User: The target is an EssD-like domain protein (type VII secretion) from Sphingomonadaceae: MSLAVSPVRSRHNQAQAGKPNRLGDDDGGHFIAARFNGPSDSFNHFAQNSNFNRGSYRVMEDGWAKALRAGHKIFVDIEPLYHGASKRPYQINVNWEVDGERTSQKFPNEAKGKAGGKR

The starting minibinder is: QLPSLRERLRRAETRIWVDALDTSGLSPADRERVRRAKEELLRTRDPRVSRRAFEEIMEIMGPEANPRMTLVLEPNGDITVTFLGRTYRNRRR

The two are predicted to dock like this:
Amino acid sequence: MSLAVSPVRSRHNQAQAGKPNRLGDDDGGHFIAARFNGPSDSFNHFAQNSNFNRGSYRVMEDGWAKALRAGHKIFVDIEPLYHGASKRPYQINVNWEVDGERTSQKFPNEAKGKAGGKR
Amino acid sequence: QLPSLRERLRRAETRIWVDALDTSGLSPADRERVRRAKEELLRTRDPRVSRRAFEEIMEIMGPEANPRMTLVLEPNGDITVTFLGRTYRNRRR
């Protein structure tokens, strides 16, 4: 028996994401969520504003889930942006391609009053 | 047999990345941990070993070590993660 199965989530990596710059209302977010079999390694984690996590980022992920159910691959390119030496990204730039159609979206790592119809 | 163009590019990208890491702000102990992880990352061809070495560097250095990732999400639940010309596959089935 080899060590072949990684944990679906890492409580440690979720708890440590973005420290010491993590804000009190941040989640230990994943660049690629566990629902998509994202790695549990620290490089796949970031301190994510909880409103952003449940809002606009989730809308994108729901679209990915639909495309996967329809049998499409999704090519994803993720670029987190940081100010200076901060370990908390202020923005996540995501580019993805489904069936030859490219989409590019910049996500400020902050709460949005109007984004995705959320206050 | 000569390494493929892709393999040569992977090695070059890794060398550039590790050489650009600024460890001057780290404690002596953390600098040594990063140094050993860099050597392992450059030496190994085993993706599990390289993944652990990369994880060690990321844990110590944080975002200044964070390379841009590209990913392929597959309908069958597999995911492929590529950074520094290396590919890590998570299988679900």

How does it sit?

Model: Its first strand pairs with the target's edge strand, backbone to backbone, at target Ile74, Val76 and Ile78. Its third helix lies against the target loop carrying Asp41, Ser42 and Phe43. All structures and outcomes here are computed predictions, with nothing measured in a lab.

User: The first trial substitutes Met69Ile, Gly77Thr and Arg92Met in the binder. Met69 rests on target Phe31 and Phe43, Gly77's backbone bonds to target Asn37, and Arg92 grazes that asparagine. What happens?

Model: The trio is predicted to destabilize the complex greatly, leaving no reliable placement. Threonine might strain the backbone where glycine sat, but no substitution is isolated.

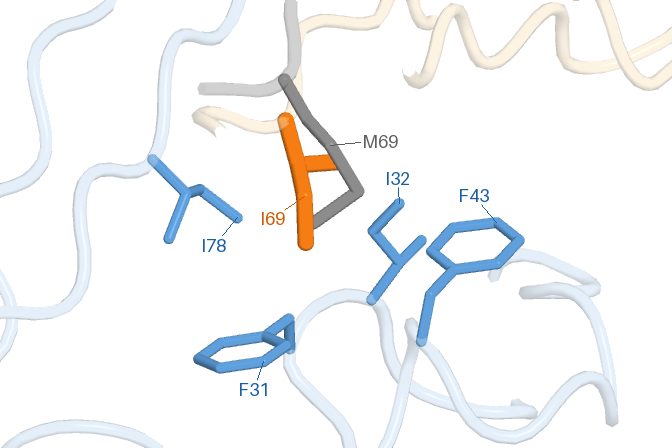
Met69Ile near target Phe31, Ile32, Phe43 and Ile78, with the old side chain gray, the new orange and target residues blue. These views use one predicted model apiece and draw its polar contacts as dashes; the text goes by what most predictions agree on, which may be fewer bonds.

User: What about Trp17Tyr? This first-helix tryptophan has no lasting target contact.

Model: It is predicted to stabilize the complex and becomes the baseline. Tyrosine makes no lasting contact either, so the contacts don't explain the gain.

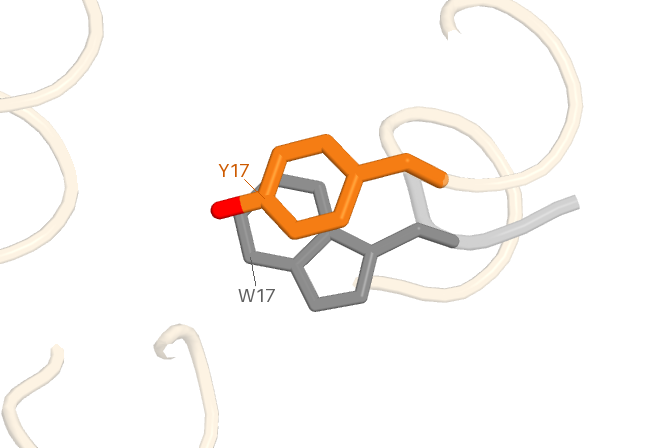
Trp17Tyr, with no target residue close enough to draw.

User: And Phe54Tyr, where the third helix meets target Phe43?

Model: Strong destabilization is predicted. The binder shifts and tyrosine only brushes target Phe43. Its hydroxyl may fit poorly in this arrangement.

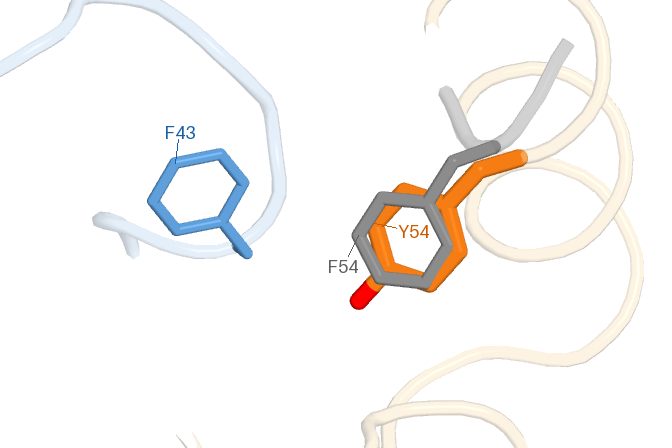
Phe54Tyr beside target Phe43.

User: Glu13, in the first helix, has no regular target partner. How does Glu13Met fare?

Model: It is predicted to destabilize the complex sharply. Methionine reaches target Pro39 and Phe43, but the binder moves and its Arg51 loses a salt bridge to target Asp41. The two helices may compete for this loop.

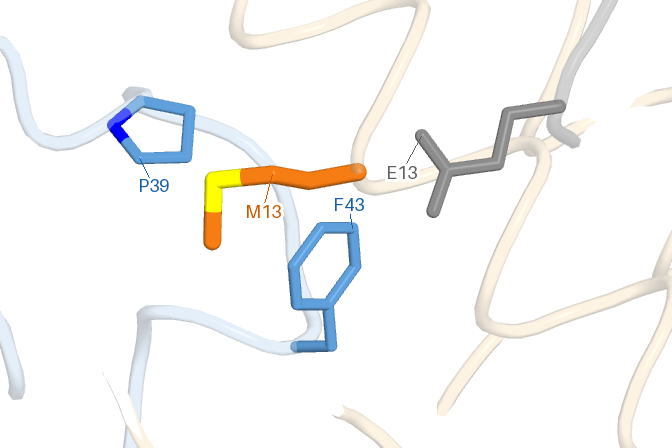
Glu13Met near target Pro39 and Phe43, with the old binder overlaid on the new pose.

User: Now Met69Ala with Ile79Leu. Met69 touches target Phe43, and second-strand Ile79 touches target Ile32 and Asn37.

Model: Together they are predicted to destabilize the complex badly. Ala69 bonds to target Ile78 through its backbone, but the binder shifts, and these positions lose target Phe43 and Ile32. Poorer hydrophobic packing is a plausible cause.

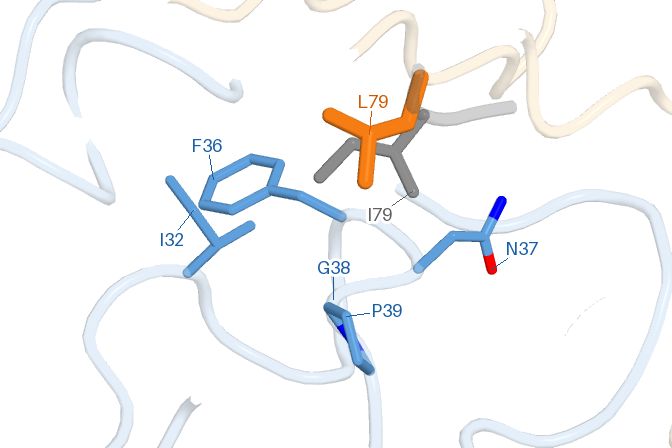
Ile79Leu near target Ile32, Phe36, Asn37 and Pro39.

User: What of Met58Arg with Asn90Glu? Third-helix Met58 lies against target Phe43, and loop residue Asn90 hydrogen-bonds with target Asn37.

Model: This pair is predicted to stabilize the complex and joins the baseline. Arg58 contacts target Ser42 and Phe43, while Glu90 keeps the backbone bond despite nearby, like-charged target Asp41. Arginine's long stem may replace methionine's packing, though either substitution could be responsible.

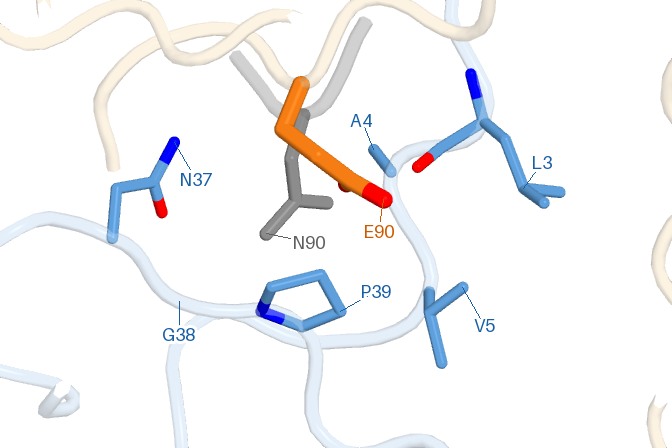
Asn90Glu near target Leu3, Asn37, Gly38 and Pro39.

User: Suppose we combine Glu13Met, Phe54Tyr and Thr82Arg. Phe54 touches target Phe43, while Glu13 and loop residue Thr82 lack steady partners.

Model: The combination is predicted to stabilize the complex, so all three are kept. The binder repositions: Met13 covers target Ile32, Pro39 and Phe43, and Tyr54 meets target Ser42 and Phe43. Arg82 lies on target Phe75 and forms a salt bridge with target Glu97.

The first two substitutions each fare poorly alone on the earlier baseline, so context matters. They may accommodate each other, or depend on Arg82, Arg58 or Glu90.

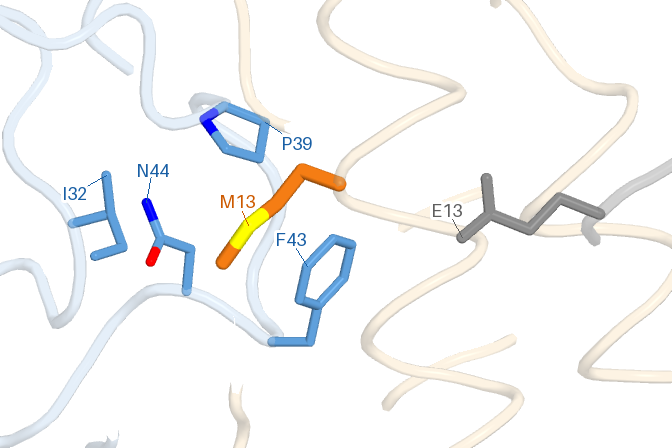
Glu13Met near target Ile32, Pro39, Phe43 and Asn44, with the old binder overlaid on the new pose.

User: First-helix Leu9 now presses on target Asn37. What does Leu9Ala do?

Model: Stabilization of the complex is predicted, and alanine enters the baseline. It hardly reaches target Asn37, but binder Met13 gains target Asn44 and binder Thr70 hydrogen-bonds to target Asp77. Less bulk may let the helix settle.

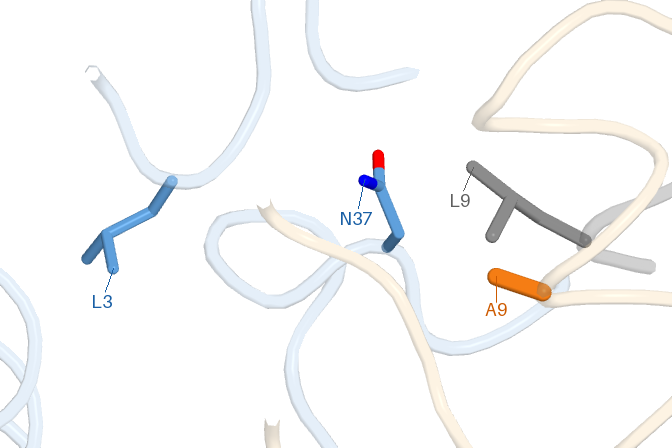
Leu9Ala near target Leu3 and Asn37.

User: How about Tyr17Phe with Arg68Ile? Tyr17 now touches target Phe43. Arg68, just before the first strand, contacts target Glu79 and forms a salt bridge with target Asp77.

Model: They are predicted to destabilize the complex severely, with no dependable pose. Losing a positive charge beside two target acids seems the likelier cause, though this trial cannot separate the substitutions.

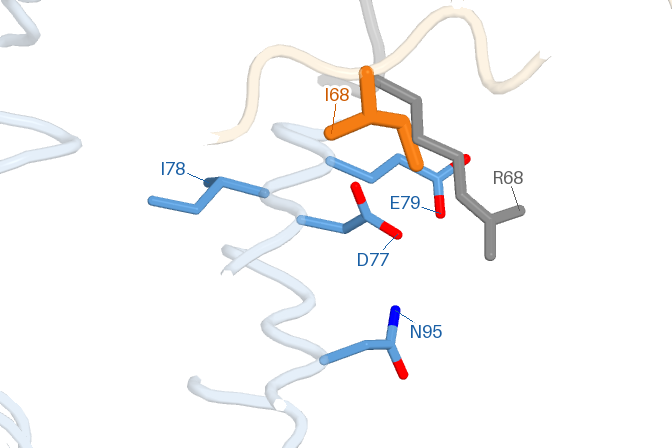
Arg68Ile near target Asp77, Ile78, Glu79 and Asn95.

User: And Leu71Lys? This strand leucine sits against target Ile32 and Val76, bonding to the latter's backbone.

Model: The prediction is a large destabilization. Lysine still touches target Ile32, but its backbone bond slips to target Asp77 as the binder moves. A charge probably suits this hydrophobic site poorly.

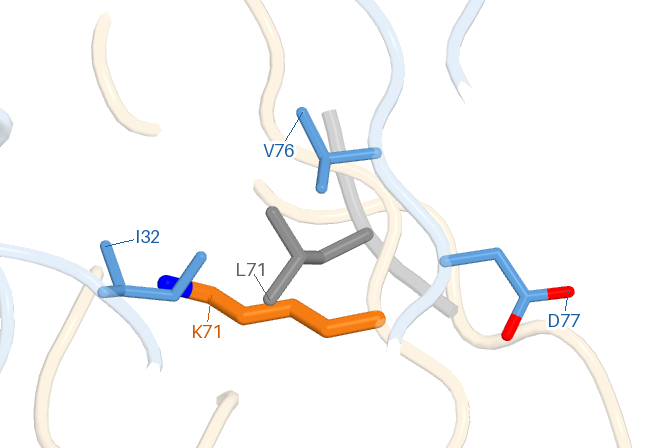
Leu71Lys near target Ile32, Val76 and Asp77.

User: Consider Arg10Asn, Glu55Gln and Arg68Tyr. First-helix Arg10 touches target Pro39 and pairs with target Asp41, Arg68 pairs with target Asp77, and third-helix Glu55 now has no steady partner.

Model: The set is predicted to destabilize the complex heavily, and no trustworthy pose emerges. Removing two salt bridges could explain it, but their shares are unknown.

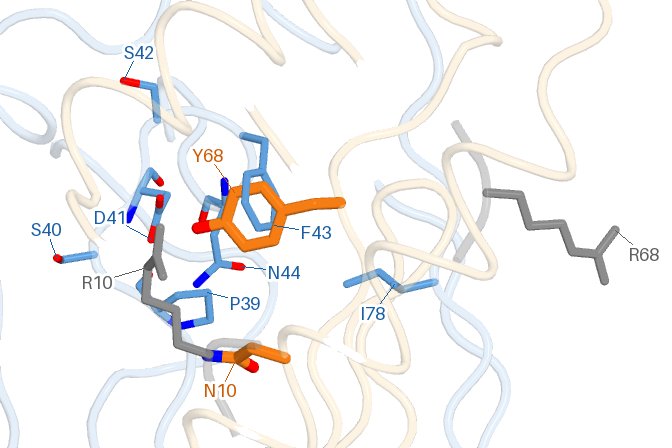
Arg68Tyr and Arg10Asn with target Pro39, Asp41, Phe43 and Ile78, the variant overlaid on the earlier pose.

User: Strand residue Leu73 nestles among target Phe36, Trp64, Leu68 and Val76. What follows from Leu73Arg?

Model: It is predicted to destabilize the complex greatly. The binder shifts, the backbone bond to target Ile74 disappears, and arginine merely skims target Met1. The hydrophobic pocket probably cannot bury its charge.

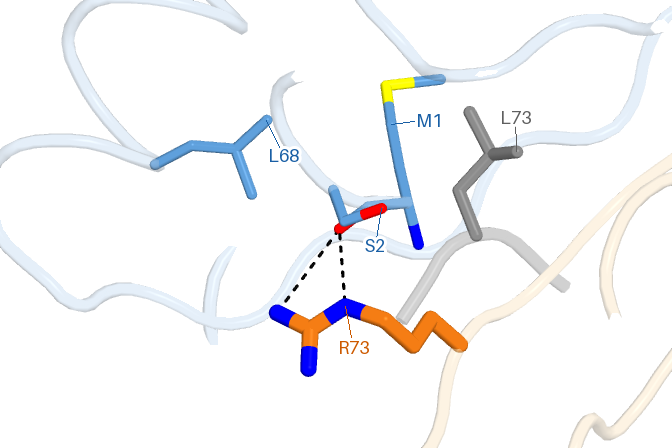
Leu73Arg with target Met1, Ser2 and Leu68, the old binder overlaid on the new pose.

User: What about Pro75Glu? The proline, in the turn between the binder's strands, rests on target Gly71, His72 and Lys73.

Model: A steep loss of complex stability is predicted. Glutamate finds no lasting partner in the shifted pose. Proline's rigid ring may both shape the turn and supply its packing.

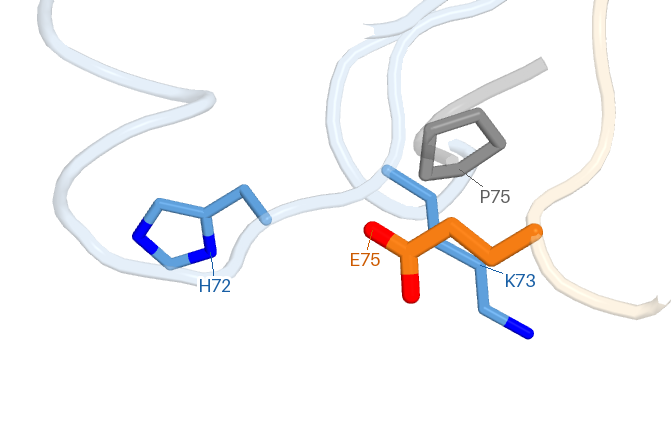
Pro75Glu near target His72 and Lys73, with the old binder overlaid on the new pose.

User: And Met69Lys? In this baseline, Met69's only contact is its backbone bond to target Ile78.

Model: Predicted stability is essentially unchanged, so methionine stays. Lysine keeps that bond, which needs no particular side chain, and this probably explains the tolerance.

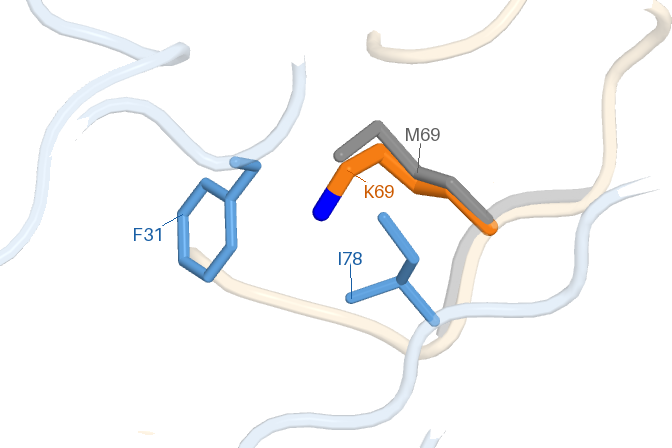
Met69Lys near target Phe31 and Ile78.

User: What does Tyr17Phe do alone, where the tyrosine meets target Phe43?

Model: It is predicted to leave stability about the same, and tyrosine remains. Phenylalanine keeps the contact, so the hydroxyl seems dispensable. This points to Arg68Ile as the main problem in their earlier pairing.

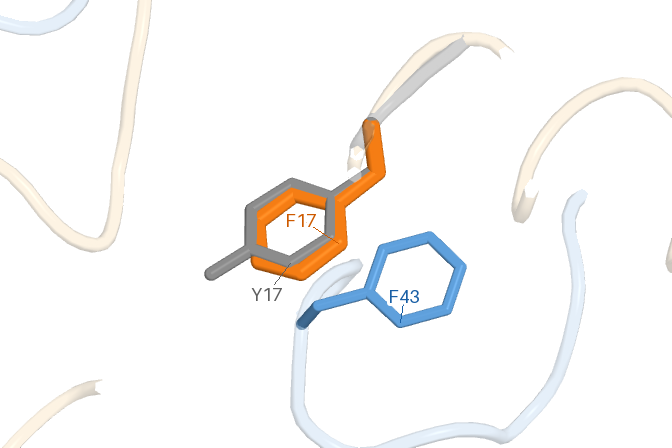
Tyr17Phe beside target Phe43.

User: How do Met13Gln and Arg58Tyr fare? Met13 touches target Ile32, Pro39, Phe43 and Asn44, while Arg58 now touches target Lys87.

Model: They are predicted to destabilize the complex substantially. Gln13 loses those contacts, Tyr58 meets target Ser42 and Phe43, and binder Arg51 replaces Arg10 as target Asp41's partner. The binder seems to slide toward its starting arrangement, though either substitution could drive that.

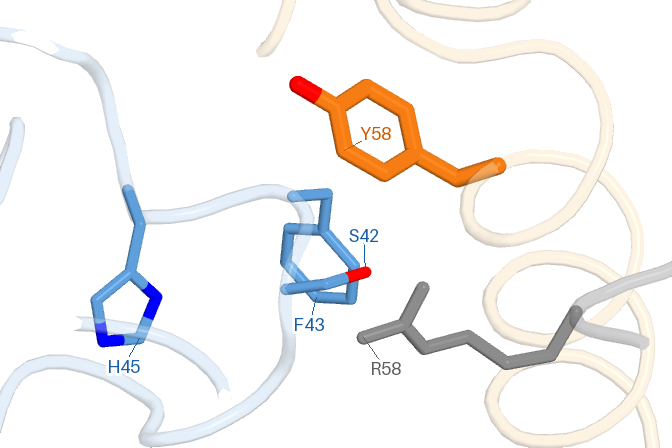
Arg58Tyr near target Ser42, Phe43 and His45, with the old binder overlaid on the new pose.

User: Which design is best overall?

Model: The one carrying Leu9Ala, Glu13Met, Trp17Tyr, Phe54Tyr, Met58Arg, Thr82Arg and Asn90Glu, which is predicted to form a far more stable complex than the start.

Its sequence is: QLPSLRERARRAMTRIYVDALDTSGLSPADRERVRRAKEELLRTRDPRVSRRAYEEIREIMGPEANPRMTLVLEPNGDITVRFLGRTYRERRR

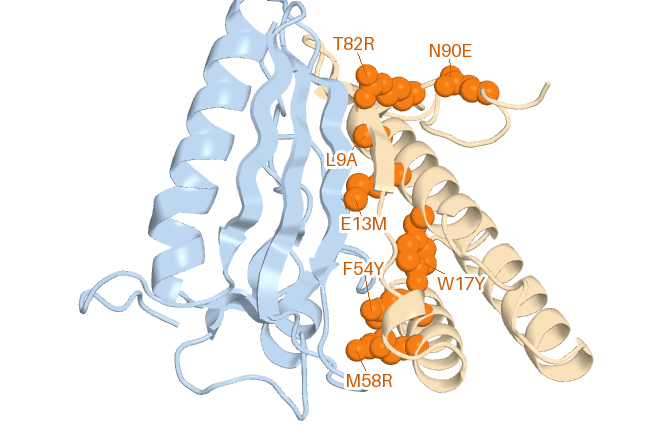
The final complex, with the target pale blue, the binder pale orange and substituted side chains as orange spheres.

User: So what does this target want from a binder?

Model: The predictions favor a strand paired with target Ile74 to Ile78, anchored by hydrophobic side chains at binder positions 71 and 73 and followed by Pro75. Around target Phe43, they favor binder Met13, an aromatic ring at 17 and Tyr54 together, with a small residue at 9. They also favor positive charges facing the target's acids: binder Arg68 at Asp77 and, on less direct evidence, binder Arg10 at Asp41 and Arg82 at Glu97.

The things to avoid are charges at binder 71, 73 or 75, and losing Arg68. Binder position 69 tolerates lysine in the final pose, but substitutions around target Phe43 need judging together, since their predicted effects depend on the rest of the design.